Side-chain swaps in an antibody Fv against a carrier domain protein

The target is a carrier domain-containing protein from a Pyrinomonadaceae bacterium, possibly a single domain of it.

Target sequence: MGLDIVELFMAFEERFGIEIPDKDASELYTPRRVTDYVWNKVASEGMTREQVAAIVREVIIEERGITDFSDDSHFVDDMNMD

Starting Fv: VH: QVQLVQSGAEVKKPGSSVKVSCKASGGSISVSTISWVRQAPGQGLEWMGWIMLLLDQDNYAQKFQGRVIITADESSNTAYMELNSLKSEDTAVYYCAKIRRTGIIGGKILHPGPMAIWGQGTMVTVSS VL: DIVLTQTPLSLPVSLGDQASISCRSSQSLLDSNGNNYLHWYLQKPGQSPKLLIYKASNRASGVPDRFSGSGSGTDFTLKISRVEAEDLGVYFCSQSLKPSGITFGAGTKLELK

Predicted starting complex, target first:
Amino acid sequence: MGLDIVELFMAFEERFGIEIPDKDASELYTPRRVTDYVWNKVASEGMTREQVAAIVREVIIEERGITDFSDDSHFVDDMNMD
Amino acid sequence: QVQLVQSGAEVKKPGSSVKVSCKASGGSISVSTISWVRQAPGQGLEWMGWIMLLLDQDNYAQKFQGRVIITADESSNTAYMELNSLKSEDTAVYYCAKIRRTGIIGGKILHPGPMAIWGQGTMVTVSS
Amino acid sequence: DIVLTQTPLSLPVSLGDQASISCRSSQSLLDSNGNNYLHWYLQKPGQSPKLLIYKASNRASGVPDRFSGSGSGTDFTLKISRVEAEDLGVYFCSQSLKPSGITFGAGTKLELK
């Protein structure tokens, strides 16, 4: 994973209070995949998938300053993260 | 890039109320944690409260509890701070600010984080 | 109810000096995950405050590396390795440990001798 991806995933871990091991993170290359992974970990805390998705998007916007992406945009290929 | 633009200066009489607006651009108010801070002339910074619409959560400083109402409107992408029963000591510049890097545990904001983006400030003068 | 005490309240300097500002908290700002919820802001004359350092030691975007933050628990320090004219203003520490009690220090005015 490049520096941009490492920093982004550290922001996800910090925001949601979870750990995302590197082996799991390597498979989480779109916002949709991140949302599903995070929601699986926090659903028991009463968070809806919609809330998780909205927060995942906000974290990406905060860390990268981009808003023109979809749930299926690839972090590396479509959003220029390395 | 998120920007916060506040409403213009106001002159108020004691006992009245003021409602300051804070319009966001480059991001959505509904997923943002918006905080309000004031600064009396020549004085330091004083936190008033924050709101986060997505999580239906807000908090107020104890000093302002019962006098301040913080709201946000998704359709206009604008946050508001209303301060009631104004006194001369409420004369201050009022800032809105976006908090980043909030920690969310159990579906609630546990640690608000720093105020990373600030509005330009709104001067409110309370004089008879 | 967390009180932040800044010292000094006024810091006269010459350009090129190193500057050091202390912030002491009445309670520990360290959480169970190892994060210190202490932040530093600069307010230049006539401007809104701007975030410099978050969580004790992390520089905000666009902040020069001559600014550094350190400390943990109750004792925190902001250092400027070589003061430039654009660094003059009032520095505030702030804490956000709990959702219901954000507070600020009284400020330190960095000014020319």

The site is mostly helical and rich in glutamate. It comprises target E14, R15, F16, E45, Q51, A54, I55, E58, I61, E62 and E63 in helices, with G17 and M47 in loops. Binder residues are marked VH or VL and numbered sequentially along each chain. All structures and effects here come from comparing computed models of the complex, and none is measured. Each trial modifies the parent sequence, the best design so far, and is judged against it.

Trial 1. Two swaps enter CDR-H3: K to R at VH position 98 and I to W at VH position 104. VH K98 forms salt bridges with target E58 and E62. VH I104 lies against target R15, M47 and I55, with a backbone-to-backbone hydrogen bond to R15. The variant is predicted to lose affinity and is dropped. No reliable bound structure emerges. Both replacements are larger and may crowd the interface, but their effects cannot be separated.

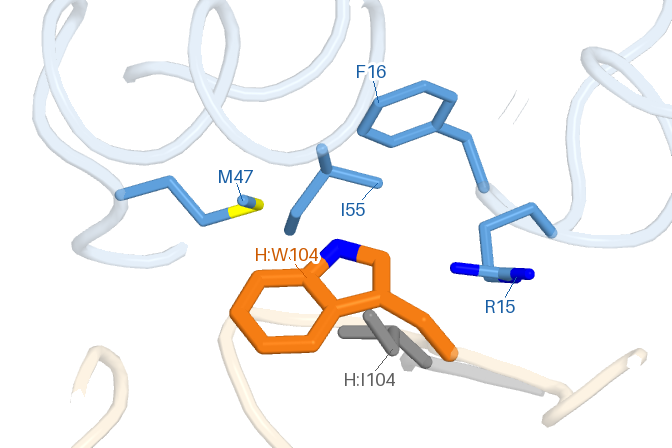
I to W at VH position 104, with the old side chain gray, the new one orange, and target R15, F16, M47 and I55 blue. These views use one predicted model apiece and draw its polar contacts as dashes; the discussion ignores those that don't recur across predictions.

Trial 2. The swaps are R to I at VH position 101 and L to V at VL position 29. VH R101 forms salt bridges with target E14 and E63, while VL L29, in CDR-L1, has no lasting target contact. Introduced into this binder, the pair is a predicted improvement, and both swaps enter the parent sequence. VH I101 rests against target R15 and hydrogen-bonds to it through its backbone, although neighboring VH R100 loses its hold on target E62. VL V29 still makes no steady contact. A nonpolar side chain may suit the surroundings of R15 better than another positive charge, but neither swap is tested alone.

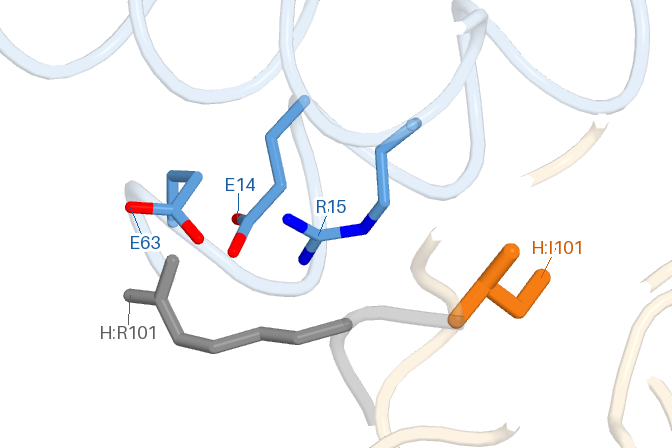
R to I at VH position 101, with target E14, R15 and E63.

Trial 3. The swap is I to L at VH position 101, where isoleucine contacts target R15 and bonds to it through the backbone. With leucine in place, predicted binding is about maintained, and the parent sequence stays. VH L101 keeps both interactions and also reaches target E58. The position seems to accept either branching pattern in a nonpolar side chain of this size.

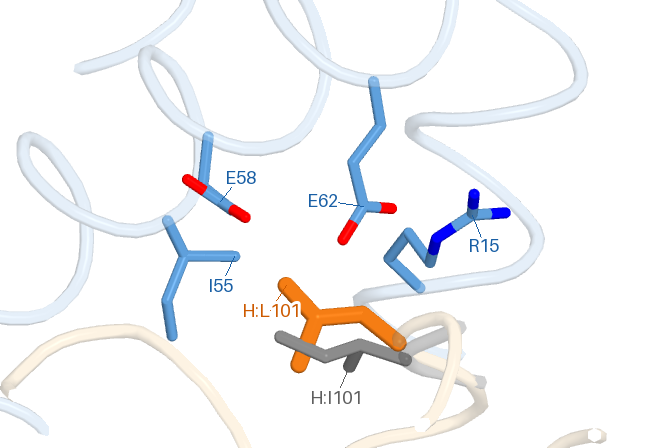
I to L at VH position 101, with target R15, I55, E58 and E62.

Trial 4. The swaps are I to R at VH position 99 and G to L at VH position 106. VH I99 only grazes target E62, and the backbone of VH G106 hydrogen-bonds to target E45. After both swaps, the binder is expected to bind much as before, so neither is kept. VH R99 makes no salt bridge, while VH L106 retains the backbone bond and leans on E45. Elsewhere, VH R100 regains contact with target E62 and VH T102 bonds to target E14, but VH K98 loses its salt bridge to E62. These gains and losses may cancel.

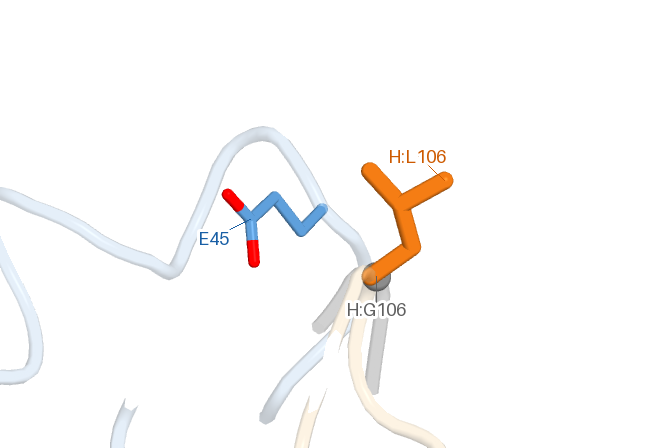
G to L at VH position 106, with target E45.

Trial 5. The swap is I to F at VH position 104, whose isoleucine sits among target R15, M47 and I55 and pairs with the R15 backbone. The computed binding call is a loss, and isoleucine stays. VH F104 touches the same residues plus target F16, but the backbone hydrogen bond disappears. The ring probably displaces the loop, and the added contact does not compensate.

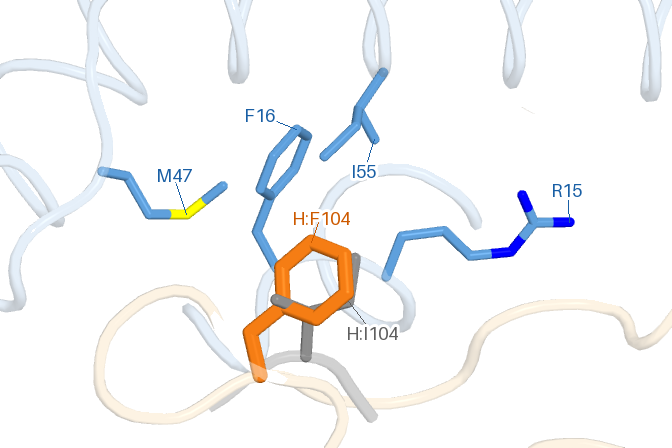
I to F at VH position 104, with target R15, F16, M47 and I55.

Trial 6. The swap is G to F at VH position 107, where glycine just brushes target E45 and M47. The variant is predicted to lose affinity and is set aside. Its placement on the target is uncertain, so contacts cannot explain the result. The loop may lack room for a ring here, or may need a backbone shape that glycine allows.

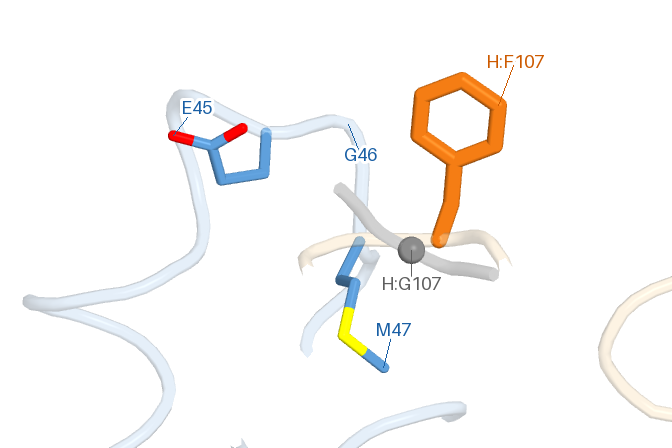
G to F at VH position 107, with target E45, G46 and M47.

Trial 7. The swaps are K to Y at VH position 98 and I to L at VH position 101. The lysine pairs with target E58 and E62, and the isoleucine contacts target R15. Together they are a predicted setback for binding and are discarded. The complex has no dependable arrangement. Because VH L101 alone is neutral in trial 3, suspicion falls on tyrosine, which is bulkier than lysine and cannot form its salt bridges.

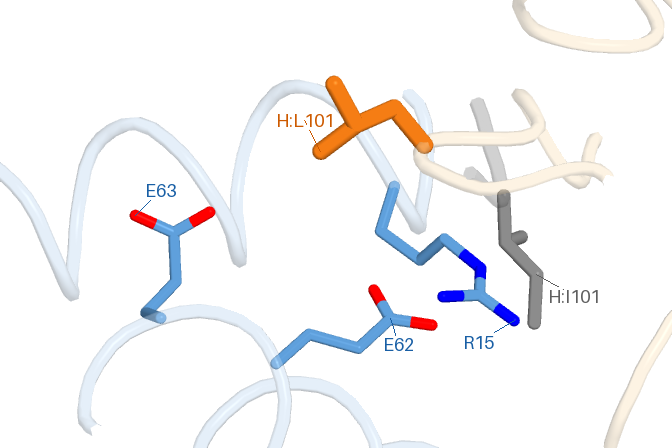
I to L at VH position 101, with target R15, E62 and E63.

Trial 8. The swap is V to P at VH position 31 in CDR-H1, where valine rests against target E58. With proline applied, modelled binding is roughly maintained, and the parent sequence is unchanged. VH P31 keeps the E58 contact, suggesting that its compact ring can stand in for valine.

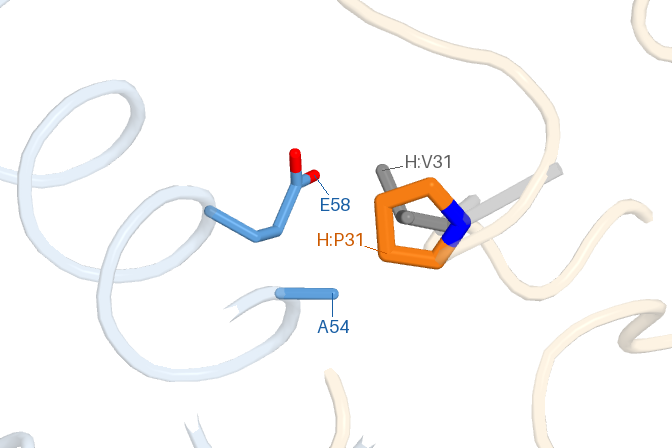
V to P at VH position 31, with target A54 and E58.

Trial 9. The swaps are L to M at VH position 54 and G to Y at VH position 103. VH L54, in CDR-H2, covers target Q51, A54 and I55 and bonds to Q51 through its backbone. VH G103 has only marginal contact with target E14 and R15. After these swaps, the binder is expected to bind more loosely, and neither is kept. VH M54 lets go of I55 but holds its other contacts. VH Y103 lies against target E14 and G17, and VH R100 touches target E62 again. The lost nonpolar contact is a plausible cost, though the tyrosine could also be responsible.

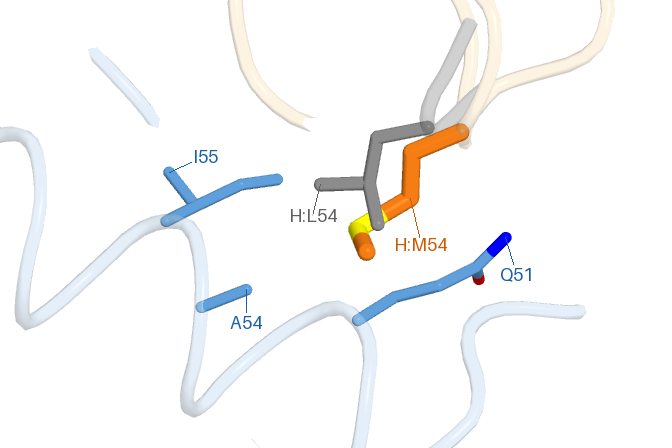
L to M at VH position 54, with target Q51, A54 and I55.

Trial 10. The swap is V to I at VH position 31, where valine contacts target E58. The predicted binding call is a loss, so valine remains. VH I31 touches the same glutamate, and the contacts do not explain the difference. Since proline is tolerated, the position may favor compact side chains.

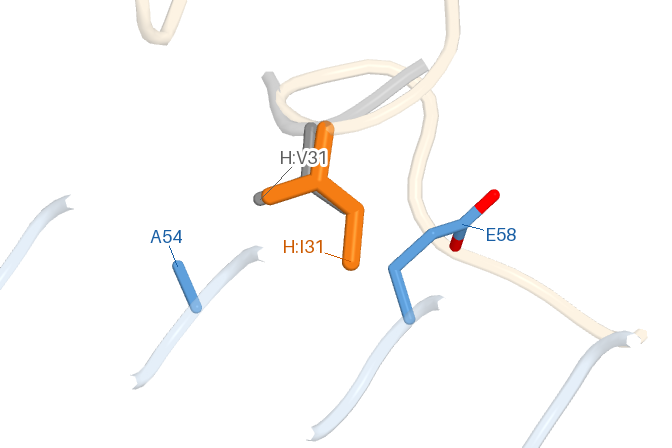
V to I at VH position 31, with target A54 and E58.

Trial 11. The swap is I to D at VH position 104, replacing the side chain that nestles against target R15, M47 and I55. The variant is predicted to lose a great deal of affinity and is dropped. No trustworthy binding mode is found. Although aspartate could in principle pair with R15, it probably puts a charge against nonpolar M47 and I55, on an already acidic target.

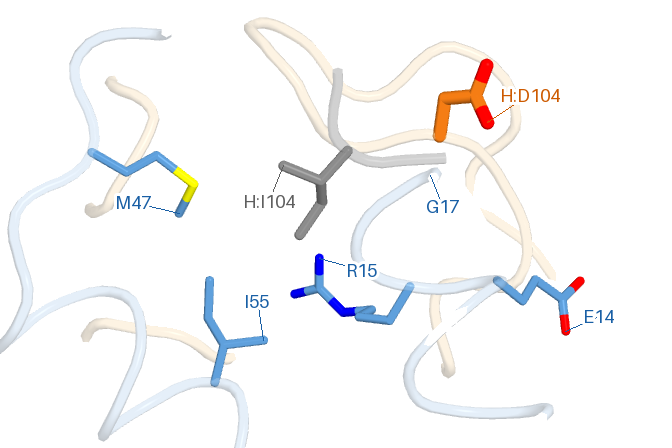
I to D at VH position 104, with target E14, R15, G17, M47 and I55.

Trial 12. The swaps are R to P at VH position 100 and I to G at VH position 101. VH R100 forms a salt bridge with target E63 while sitting near the like charge of target R15. VH I101 contacts R15 and bonds to it through the backbone. The pair is a predicted setback and is not carried forward. Both new residues merely skim R15. Losing the salt bridge, hydrogen bond and packing probably outweighs any relief of repulsion, though each swap's share is unknown.

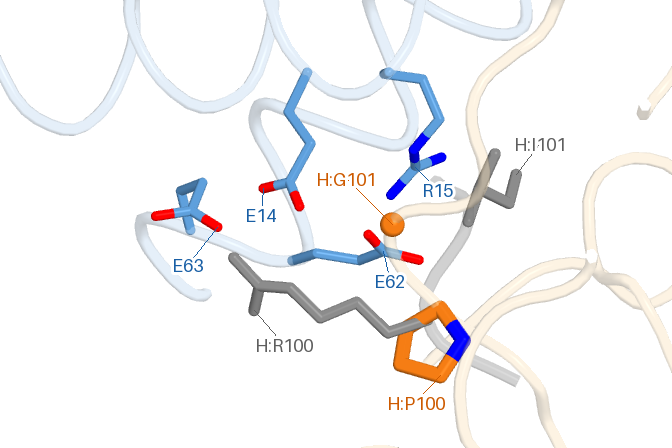
R to P at VH position 100 and I to G at VH position 101, with target E14, R15, E62 and E63.

Trial 13. The swap is G to Q at VH position 103, where glycine makes only faint contact with target E14 and R15. With glutamine applied, predicted binding is enhanced, and this becomes the parent sequence. VH Q103 hydrogen-bonds to the backbone of E14. Its neutral amide likely anchors the loop, through a bond that the tyrosine of trial 9 does not make.

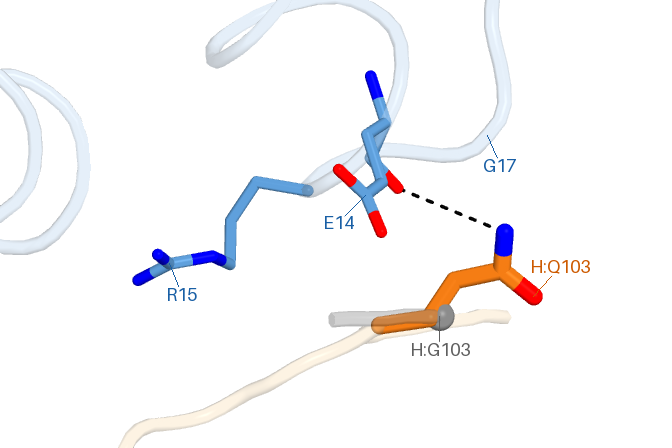
G to Q at VH position 103, with target E14, R15 and G17.

Trial 14. The swaps are L to R at VH position 55 and R to K at VH position 100. VH L55 lightly touches target M47 and Q51. VH R100, still near target R15, lies against E62 and forms a salt bridge with E63. After these swaps, the binder is expected to bind far more loosely, and both are discarded. The model cannot place it with confidence. Arginine may be unwelcome beside target M47, or the shorter lysine may pair poorly with E63, and this trial cannot tell which.

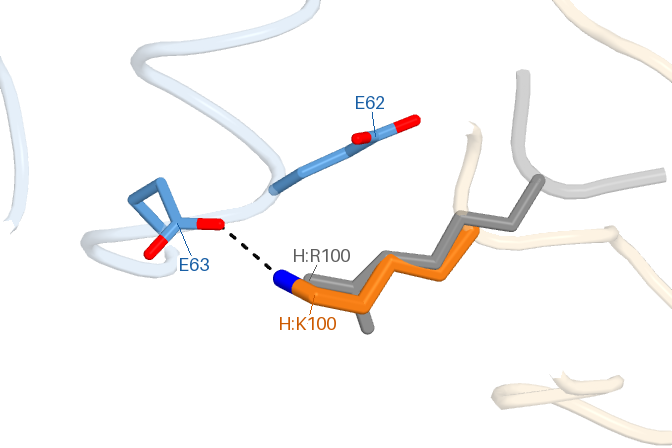
R to K at VH position 100, with target E62 and E63.

Trial 15. The swap is T to G at VH position 102, whose threonine has only slight contact with target E14 and R15 in the parent sequence. The computed binding call is a large gain, and the swap is kept. VH G102 itself only grazes R15, but neighboring VH I101 gains packing against target I55 and E58 and a backbone hydrogen bond to target E62. Glycine probably lets the loop bend so that the isoleucine seats more deeply.

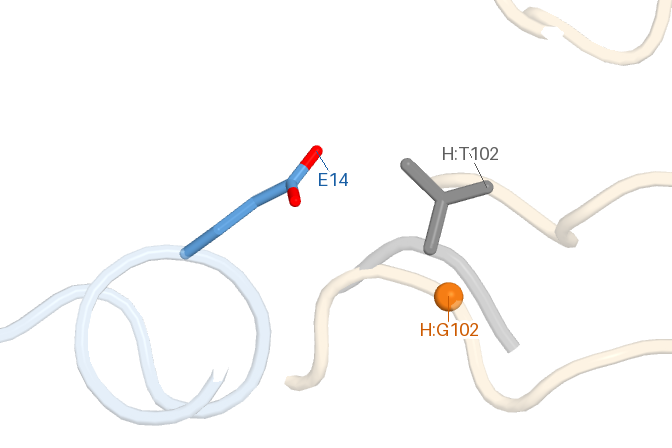
T to G at VH position 102, with target E14.

The best design overall comes from trial 15 and carries VH I101, G102 and Q103 with VL V29. It is predicted to bind far better than the starting Fv, with a confidently modelled interface.

Final Fv: VH: QVQLVQSGAEVKKPGSSVKVSCKASGGSISVSTISWVRQAPGQGLEWMGWIMLLLDQDNYAQKFQGRVIITADESSNTAYMELNSLKSEDTAVYYCAKIRIGQIIGGKILHPGPMAIWGQGTMVTVSS VL: DIVLTQTPLSLPVSLGDQASISCRSSQSVLDSNGNNYLHWYLQKPGQSPKLLIYKASNRASGVPDRFSGSGSGTDFTLKISRVEAEDLGVYFCSQSLKPSGITFGAGTKLELK

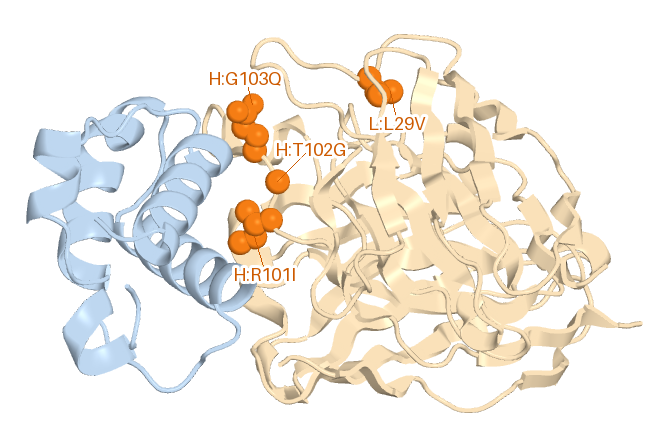
The whole final complex, with the target pale blue, the binder pale orange, and side chains that differ from the start as orange spheres.

For this target, the predictions favor a CDR-H3 that combines aliphatic packing with backbone hydrogen bonds. VH position 104 prefers isoleucine, set against target M47 and I55 and bonded to the R15 backbone. VH position 101 suits a branched nonpolar residue, which in the final design meets target I55, E58 and E62. Flexible glycine at VH position 102 and the amide of glutamine at VH position 103 complete this stretch.

Around it, the favored design keeps VH L54 over target Q51, A54 and I55, VH L55 against Q51, and the VH G106 backbone bonded to target E45. Positive charges meet specific target glutamates: VH K98 with E58, VH R100 with E63, and VL K55 with E14, which also bonds to VL N35.

The predictions disfavor phenylalanine and especially aspartate at VH position 104, phenylalanine at VH position 107, and isoleucine at VH position 31. Replacing VH K98 or R100 also looks risky, though that evidence comes only from paired swaps. Extra contact alone is a poor guide, and a residue that scarcely meets the target can matter greatly, apparently by shaping the loop.